# Fitting a minibinder to an aromatic patch on a peptidase

Exposed aromatic rings pose a chemical problem: a binder must cover them without leaving nearby polar groups cut off from both water and hydrogen-bond partners. A 74-residue helical minibinder faced such a site on the Peptidase M15A C-terminal domain-containing protein from Cohaesibacter. All structures, and all verdicts on binding, were computed rather than measured.

Target: MQGMSFEQFYAGFGFKYFTAAEILTKGTSHVDPDDPGFGLNTDPPPELWWNIIATVRALEWLRADIDEPISLLSGYRSPAYNKAIGGAAVSQHMNFTALDFYAKSKSPGFCFNRLKYFRSQGGFTGGLGLYSWGVHVDTRGVNKDW

Starting binder: DFEEFAKEFQEAFRNGDPEKFKELVKKAQELYEKNPDFFREAFKKRPLFRRYRFLRRLFAFLGLGKEYNRFRRQ

Computed backbone of the complex, before any changes:
């Protein structure tokens, strides 16, 4: 029996920019009937909910720093979903520590470098991945770039 | 008193008391701002972090992740 919804849990942290609904994005493959990931994702189980909070904090910092909208592309991935879309076997998305995103008018490289700066100042500890579509950020507890 | 604080957090989460949970997050932020040593003393209670695994994430939310990582490495 679950006593609290994710929305109620998330609201307790008072984040300014990213809503619970945005953080709970299941990804475009989940909703596309022609995609191998269709229907395979779920909401994160409650034991993982705490894991995303530091990652949201890092993105809240970035959003304020660049003063431009940020779109979330991927958050939690169930194991079945992650496998179906070709994700890594040990993806941080399965632990609900990771968010993939892009900004409307700032390049992925710009956002990546700003988060590298924030991390260097002790803002978070985790991975940063730079891609043509955007940026992966997580709070796995050790710094790692790719 | 830190242990009692951690227990209140866990109970609010498990029992589904979102108003109390929000109050506890706000209190954690205020205590850190006013008395960071309250949280530094928690590093002496390593078994408590095993019992209340969310504490690592709460500390990261408060901005104490760097200090926690240095402590954990010792």
């Amino acid at each position: 029996m679950q006593g609290m919804s994710f929305e109620q849990f998330y609201a307790g942290f008072g984040f300014k920019y990213f809503t619970a609904a945005e953080i709970l994005t299941k990804g475009t493959s989940h909703v596309d009937p022609d995609d191998p990931g269709f229907g395979l994702n779920t909401d994160p189980p409650p034991e993982l909910w705490w894991n995303i909070i530091a990652t949201v904090r890092a993105l809240e910092w970035l959003r304020a720093d660049i003063d431009e909208p940020i779109s979330l592309l991927s958050g939690y991935r169930s194991p079945a979903y992650n496998k179906a879309i070709g994700g890594a076997a040990v993806s941080q998305h399965m632990n609900f520590t990771a968010l993939d995103f892009y900004a409307k008018s700032k390049s992925p490289g710009f956002c990546f470098n700003r988060l590298k700066y924030f991390r260097s100042q002790g803002g978070f500890t985790g991975g940063l991945g730079l891609y043509s579509w955007g940026v992966h950020v997580d709070t796995r507890g050790v710094n790692k770039d790719w | 008193d830190f242990e009692e604080f951690a227990k209140e957090f866990q109970e609010a989460f498990r029992n589904g008391d979102p108003e109390k949970f929000k109050e506890l997050v706000k209190k954690a932020q205020e205590l850190y701002e006013k008395n960071p040593d309250f949280f530094r003393e928690a590093f002496k209670k390593r078994p408590l972090f095993r019992r209340y695994r969310f504490l690592r994430r709460l500390f990261a939310f408060l901005g104490l992740g760097k200090e926690y990582n240095r402590f954990r490495r010792q």

## The aromatic patch and its polar edge

The first variant combined Arg57Gln and Phe61Glu. Binder Arg57 had rested on target Trp50 and hydrogen-bonded to target Asn51 and the Thr139 backbone, while binder Phe61 had covered target Phe13, Phe15 and Ile53. With these mutations, the binder was predicted to hold the target far less firmly. No reliable pose emerged, plausibly because burying a carboxylate among hydrophobic side chains is costly.

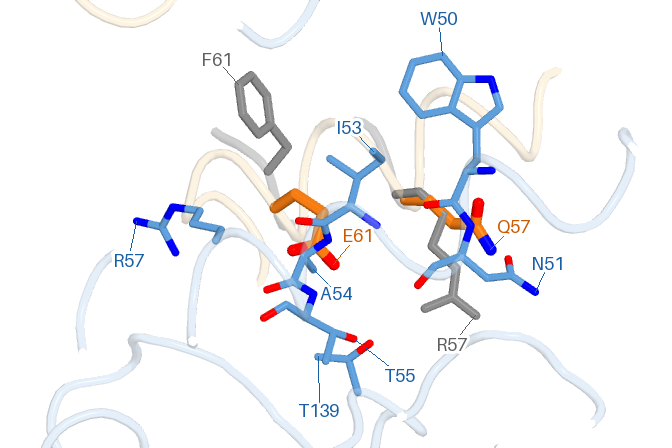
Phe61Glu and Arg57Gln overlaid on the earlier pose near target Trp50, Asn51 and Ile53, with old side chains gray, new ones orange and target residues blue. The close-ups each come from a single predicted structure, whose polar contacts are dashed; the text counts only contacts that most of the models share.

Next came Phe21Leu, Lys22Arg and Phe61Tyr. Binder Phe21 had touched target Met4, Phe9, Phe13 and Trp50, Lys22 had met target Gly12, and Phe61 had occupied its hydrophobic patch. This variant's predicted binding was weaker than that of the running best. Leu21 kept only target Met4 and Phe9, Arg22 still met Gly12, and Tyr61 added a hydrogen bond to the target Phe13 backbone. That bond may not have repaid the cost of taking a hydroxyl out of water.

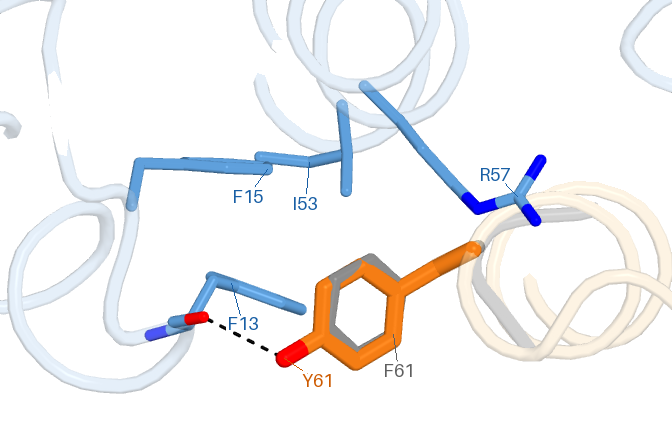
Phe61Tyr beside target Phe13, Phe15 and Ile53.

Phe13Leu and Phe54Pro replaced two binder rings, the first lying against target Phe9 and Trp49, the second against target Trp50. Modelled binding worsened sharply. The complex had no dependable pose; lost aromatic surface, a proline disrupting helix 4, or both could be responsible.

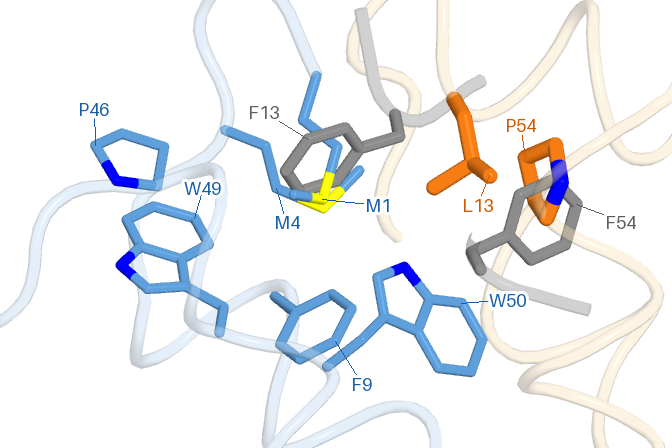
Phe13Leu and Phe54Pro with target Phe9, Trp49 and Trp50.

Arg57His and Leu58Val changed two binder residues touching target Trp50. The binder bearing them was expected to stick about as well as the running best, and was not kept. Both still touched Trp50, and His57 hydrogen-bonded to its backbone and to target Asn51, perhaps offsetting the lost bond to target Thr139.

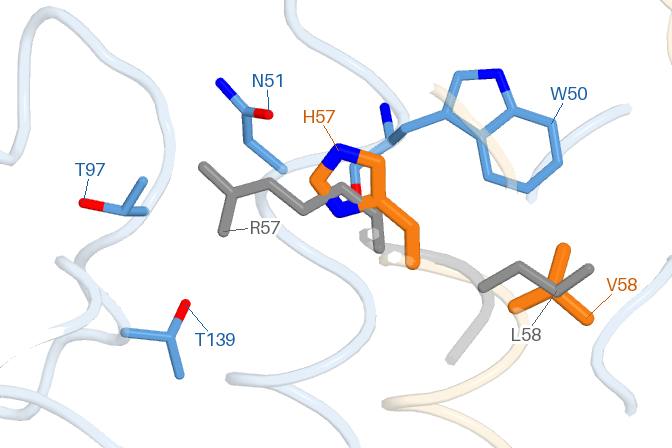
Arg57His and Leu58Val near target Trp50 and Asn51.

Arg57Ala, Phe61Gln and Lys66Glu altered the binder's partners for target Asn51, the Phe15 patch and Gly122, respectively. Relative to the running best, predicted binding was far worse. No trustworthy pose remained, which suggests that giving up hydrogen bonds and hydrophobic cover together was too costly.

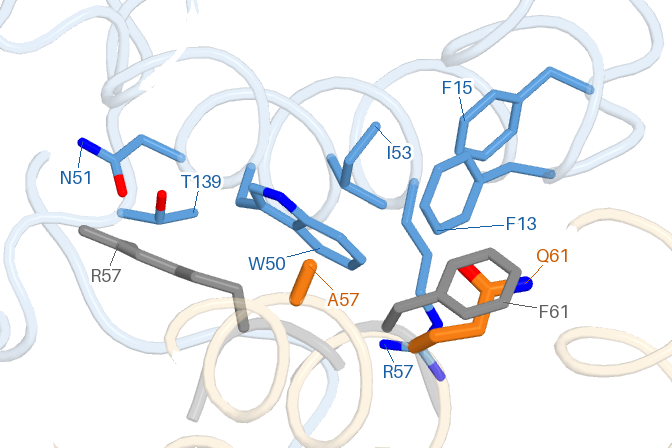
Arg57Ala and Phe61Gln with target Phe13, Phe15, Trp50 and Asn51.

Arg14Glu and Arg57Asn replaced two binder arginines, one grazing target Gly3, the other spanning target Trp50, Asn51 and Thr139. With this pair, the modelled binder held the target more firmly and became the running best. Glu14 stayed peripheral, Asn57 kept the Trp50 contact and Asn51 hydrogen bond, and binder Phe13 reached target Met4. A compact amide or reduced positive charge may have helped, but neither mutation was tested alone.

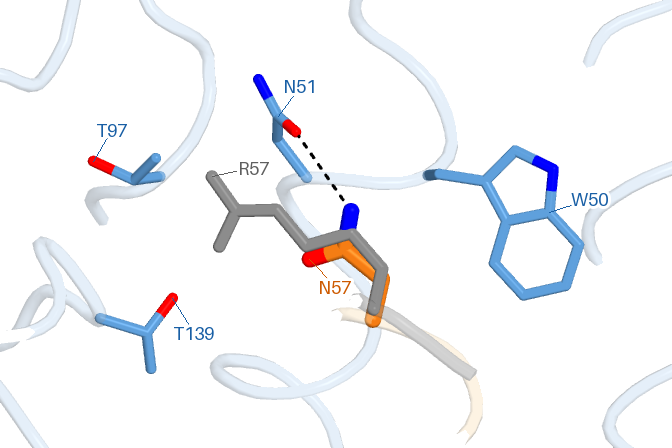
Arg57Asn near target Trp50, Asn51 and Thr139.

## Helix 4 and its neighbors

Phe13Leu, Phe61Trp and Gly63Phe followed. Binder Phe13 had touched target Met4, Phe9 and Trp49, Phe61 had covered its usual patch, and Gly63 had skimmed target Arg57. This variant's computed binding was much weaker. Trp61 kept its patch and Phe63 stayed marginal, but Leu13 touched only target Met1, and binder Phe9 and Phe54 both left target Trp50. Despite new hydrogen bonds elsewhere, the altered sizes seem to have unseated the aromatic cluster.

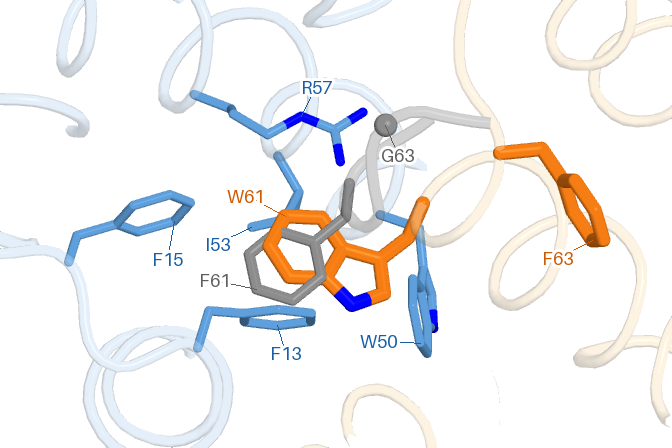
Phe61Trp and Gly63Phe with target Phe13, Phe15 and Arg57.

Arg56Gln and Phe61Leu replaced a binder arginine bonded to the target Thr139 backbone and the ring covering target Phe13, Phe15 and Ile53. Predicted binding fell steeply. Gln56 made no lasting contact and Leu61 missed Phe15, and either loss could have mattered.

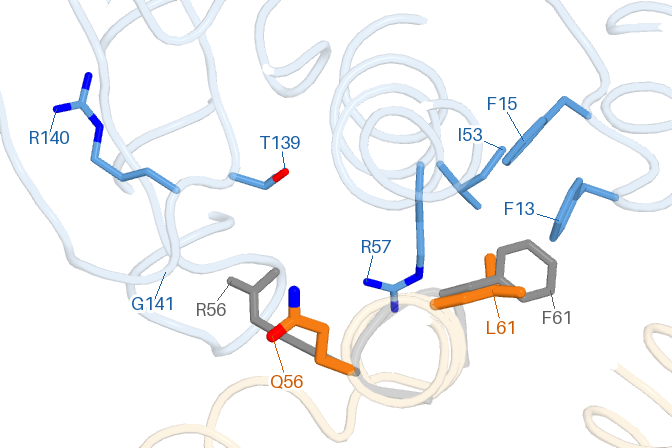
Phe61Leu and Arg56Gln near target Phe15, Ile53 and Thr139.

Phe21Val and Lys66Leu changed the binder ring reaching target Met4, Phe9, Phe13 and Trp50, and the lysine beside target Gly122. This binder was predicted to stick about as well as the running best, which stayed in place. Val21 only brushed the target, Leu66 retained the Gly122 contact, and binder Pro18 gained target Met4. A ring at position 21 therefore looked dispensable.

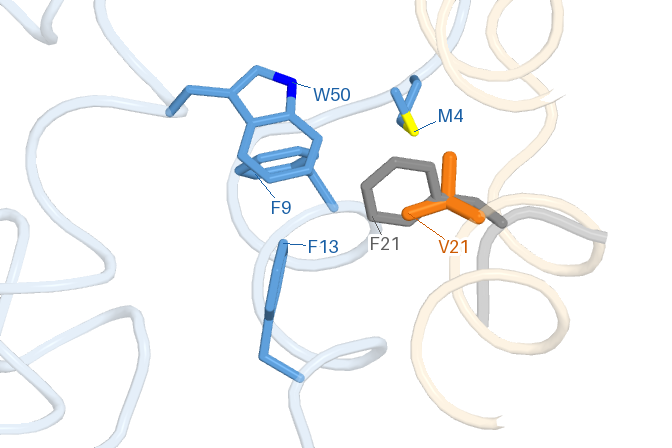
Phe21Val with target Met4, Phe9, Phe13 and Trp50.

Another variant paired Ala60Thr with Phe61Leu. Binder Ala60 had lightly touched target Ala54 and Arg57, beside the patch under Phe61. Relative to the running best, it was expected to bind far worse. Thr60 pressed on Ala54, Leu61 kept only target Phe13, and Asn57 lost its bond to target Asn51. The branched threonine may have wedged helix 4 away from the surface.

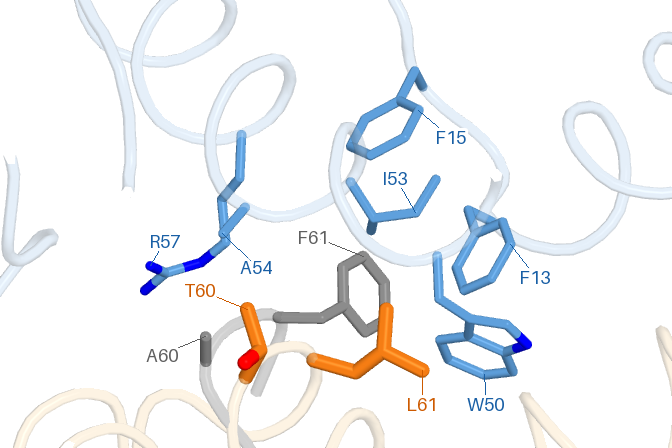
Phe61Leu and Ala60Thr near target Phe13, Ile53 and Ala54.

## The flanks at helices 2 and 5

Phe21Leu, Pro47Asp and Asn69Gln came together. Binder Phe21 had its four hydrophobic partners, loop residue Pro47 had no stable contact, and Asn69 had hydrogen-bonded to target Thr125. With these mutations, the binder held on more firmly in the prediction, and all three were carried forward. Leu21 touched just target Phe9, Asp47 remained uninvolved, and Gln69 lay against Thr125. Binder Phe13 gained target Pro46 and a backbone hydrogen bond with target Met1, although other contacts lapsed, including the bond to target Asn51. The binder may have settled differently, but the contacts do not identify the cause.

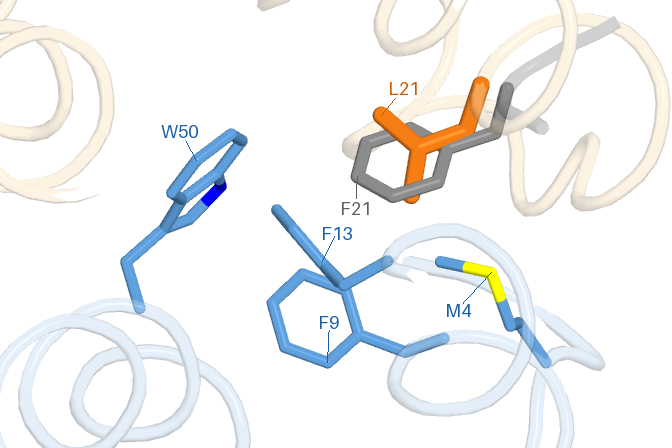
Phe21Leu beside target Met4, Phe9, Phe13 and Trp50.

Val25Tyr and Phe61Glu changed two binder residues that shared target Phe13. This variant's predicted binding was far weaker than that of the running best. No reliable pose was found. Charge on the hydrophobic patch was again a likely problem, possibly compounded by crowding from the tyrosine.

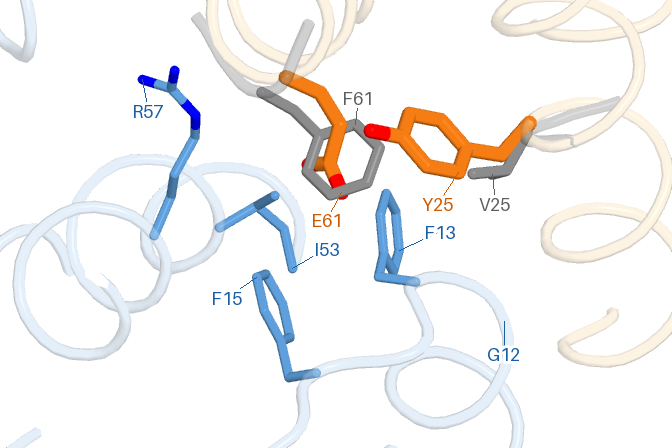
Phe61Glu and Val25Tyr overlaid on the earlier pose near target Gly12, Phe13 and Phe15.

Leu58Trp and Gln69Thr replaced a binder leucine that now only grazed target Trp50 and the glutamine on target Thr125. Computed binding worsened greatly. Trp58 met Trp50 and Thr69 bonded to the target Gly141 backbone, but binder Phe13 lost target Met4, and binder Ala60 lost its backbone bond to target Arg57. Making room for the large indole may have disturbed the fit.

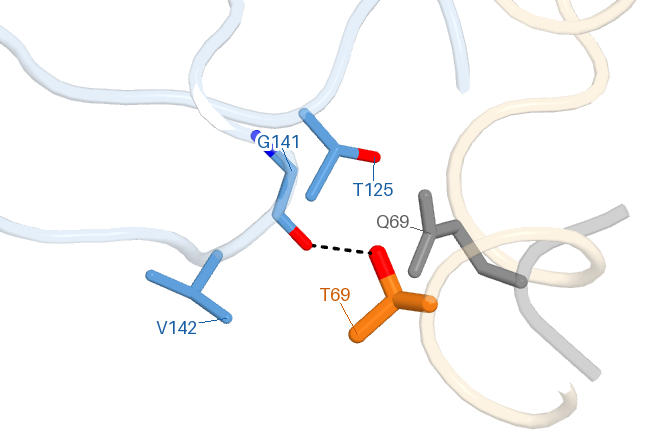
Gln69Thr with target Thr125, Gly141 and Val142.

Leu21Tyr and Asn57Gln enlarged binder residues touching target Phe9 and the target Trp50–Asn51 pair, respectively. The resulting binder was predicted to stick far worse than the running best. Tyr21 recovered the original ring's partners and Gln57 kept both neighbors, yet binder Phe13 and Glu14 lost backbone bonds to target Met1. The added bulk may have displaced helix 1 from the target's N-terminus.

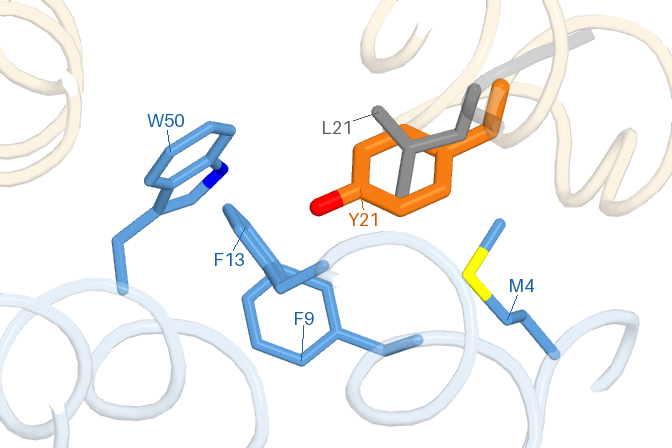
Leu21Tyr among target Met4, Phe9, Phe13 and Trp50.

Phe61Leu was then paired with Gly65Asn. Binder Phe61 had covered target Phe13, Phe15 and Ile53, whereas Gly65 in helix 5 had no regular partner. Relative to the running best, this variant was expected to bind better, and it took over. Leu61 kept all three partners this time. Asn65 touched target Phe124 and hydrogen-bonded to target Thr125 and the Gly122 backbone, while Asn57 gained bonds to the backbones of target Trp50 and Ala54. Since earlier Leu61 variants had fared badly, the asparagine plausibly supplied a new anchor, though it was never tested alone.

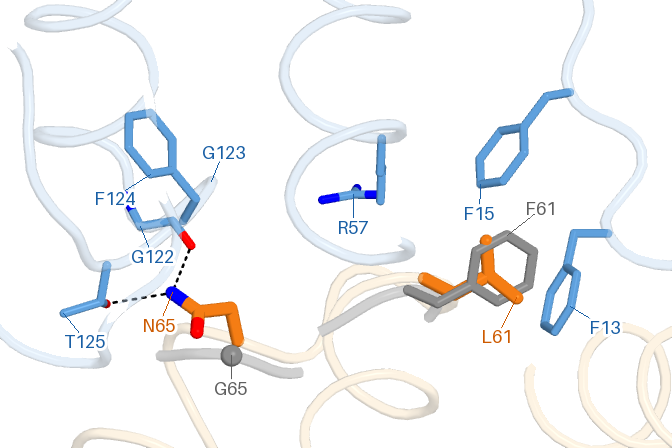
Phe61Leu and Gly65Asn with target Phe13, Phe15, Gly122, Phe124 and Thr125.

Val25Ile, Arg46Lys and Arg70Glu changed a binder valine on target Phe13 and two arginines without persistent target contacts. With them, the modelled binder held the target about as firmly, and the running best stood. Ile25 added target Gly12, apparently to little effect, while Lys46 and Glu70 remained unengaged.

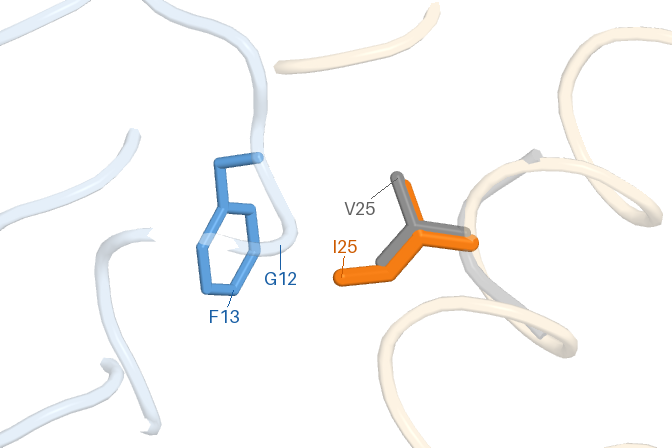
Val25Ile beside target Gly12 and Phe13.

## The whole interface

The best design carried Arg14Glu, Phe21Leu, Pro47Asp, Arg57Asn, Phe61Leu, Gly65Asn and Asn69Gln. It was predicted to bind far better than the starting binder, with a confidently modelled interface.

Final binder: DFEEFAKEFQEAFENGDPEKLKELVKKAQELYEKNPDFFREAFKKRDLFRRYRFLRNLFALLGLNKEYQRFRRQ

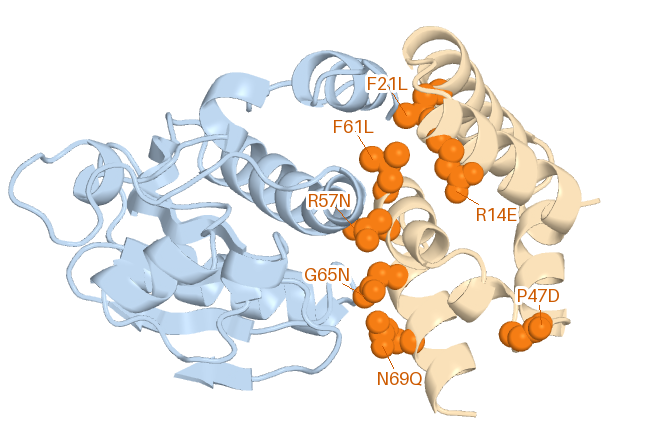
The final complex, with the target pale blue, the binder pale orange and side chains that differ from the start as orange spheres.

The predictions favor a hydrophobic center, with binder Phe9, Phe13 and Phe54 gathered around target Trp50. Binder position 61 should cover target Phe13, Phe15 and Ile53, using phenylalanine or, where its neighbors allow the same reach, leucine. Modest aliphatic side chains suffice at binder positions 21 and 25.

Around that center, they favor polar partners for the target's backbone: asparagines at binder positions 57 and 65, and Arg56 reaching target Thr139. They argue against glutamate or glutamine at binder position 61, leucine at 13, proline in helix 4, and extra bulk at 58 or 60, although each warning comes from combined mutations. Above all, they disfavor gaining a local contact at the expense of the fit around binder positions 13 and 61.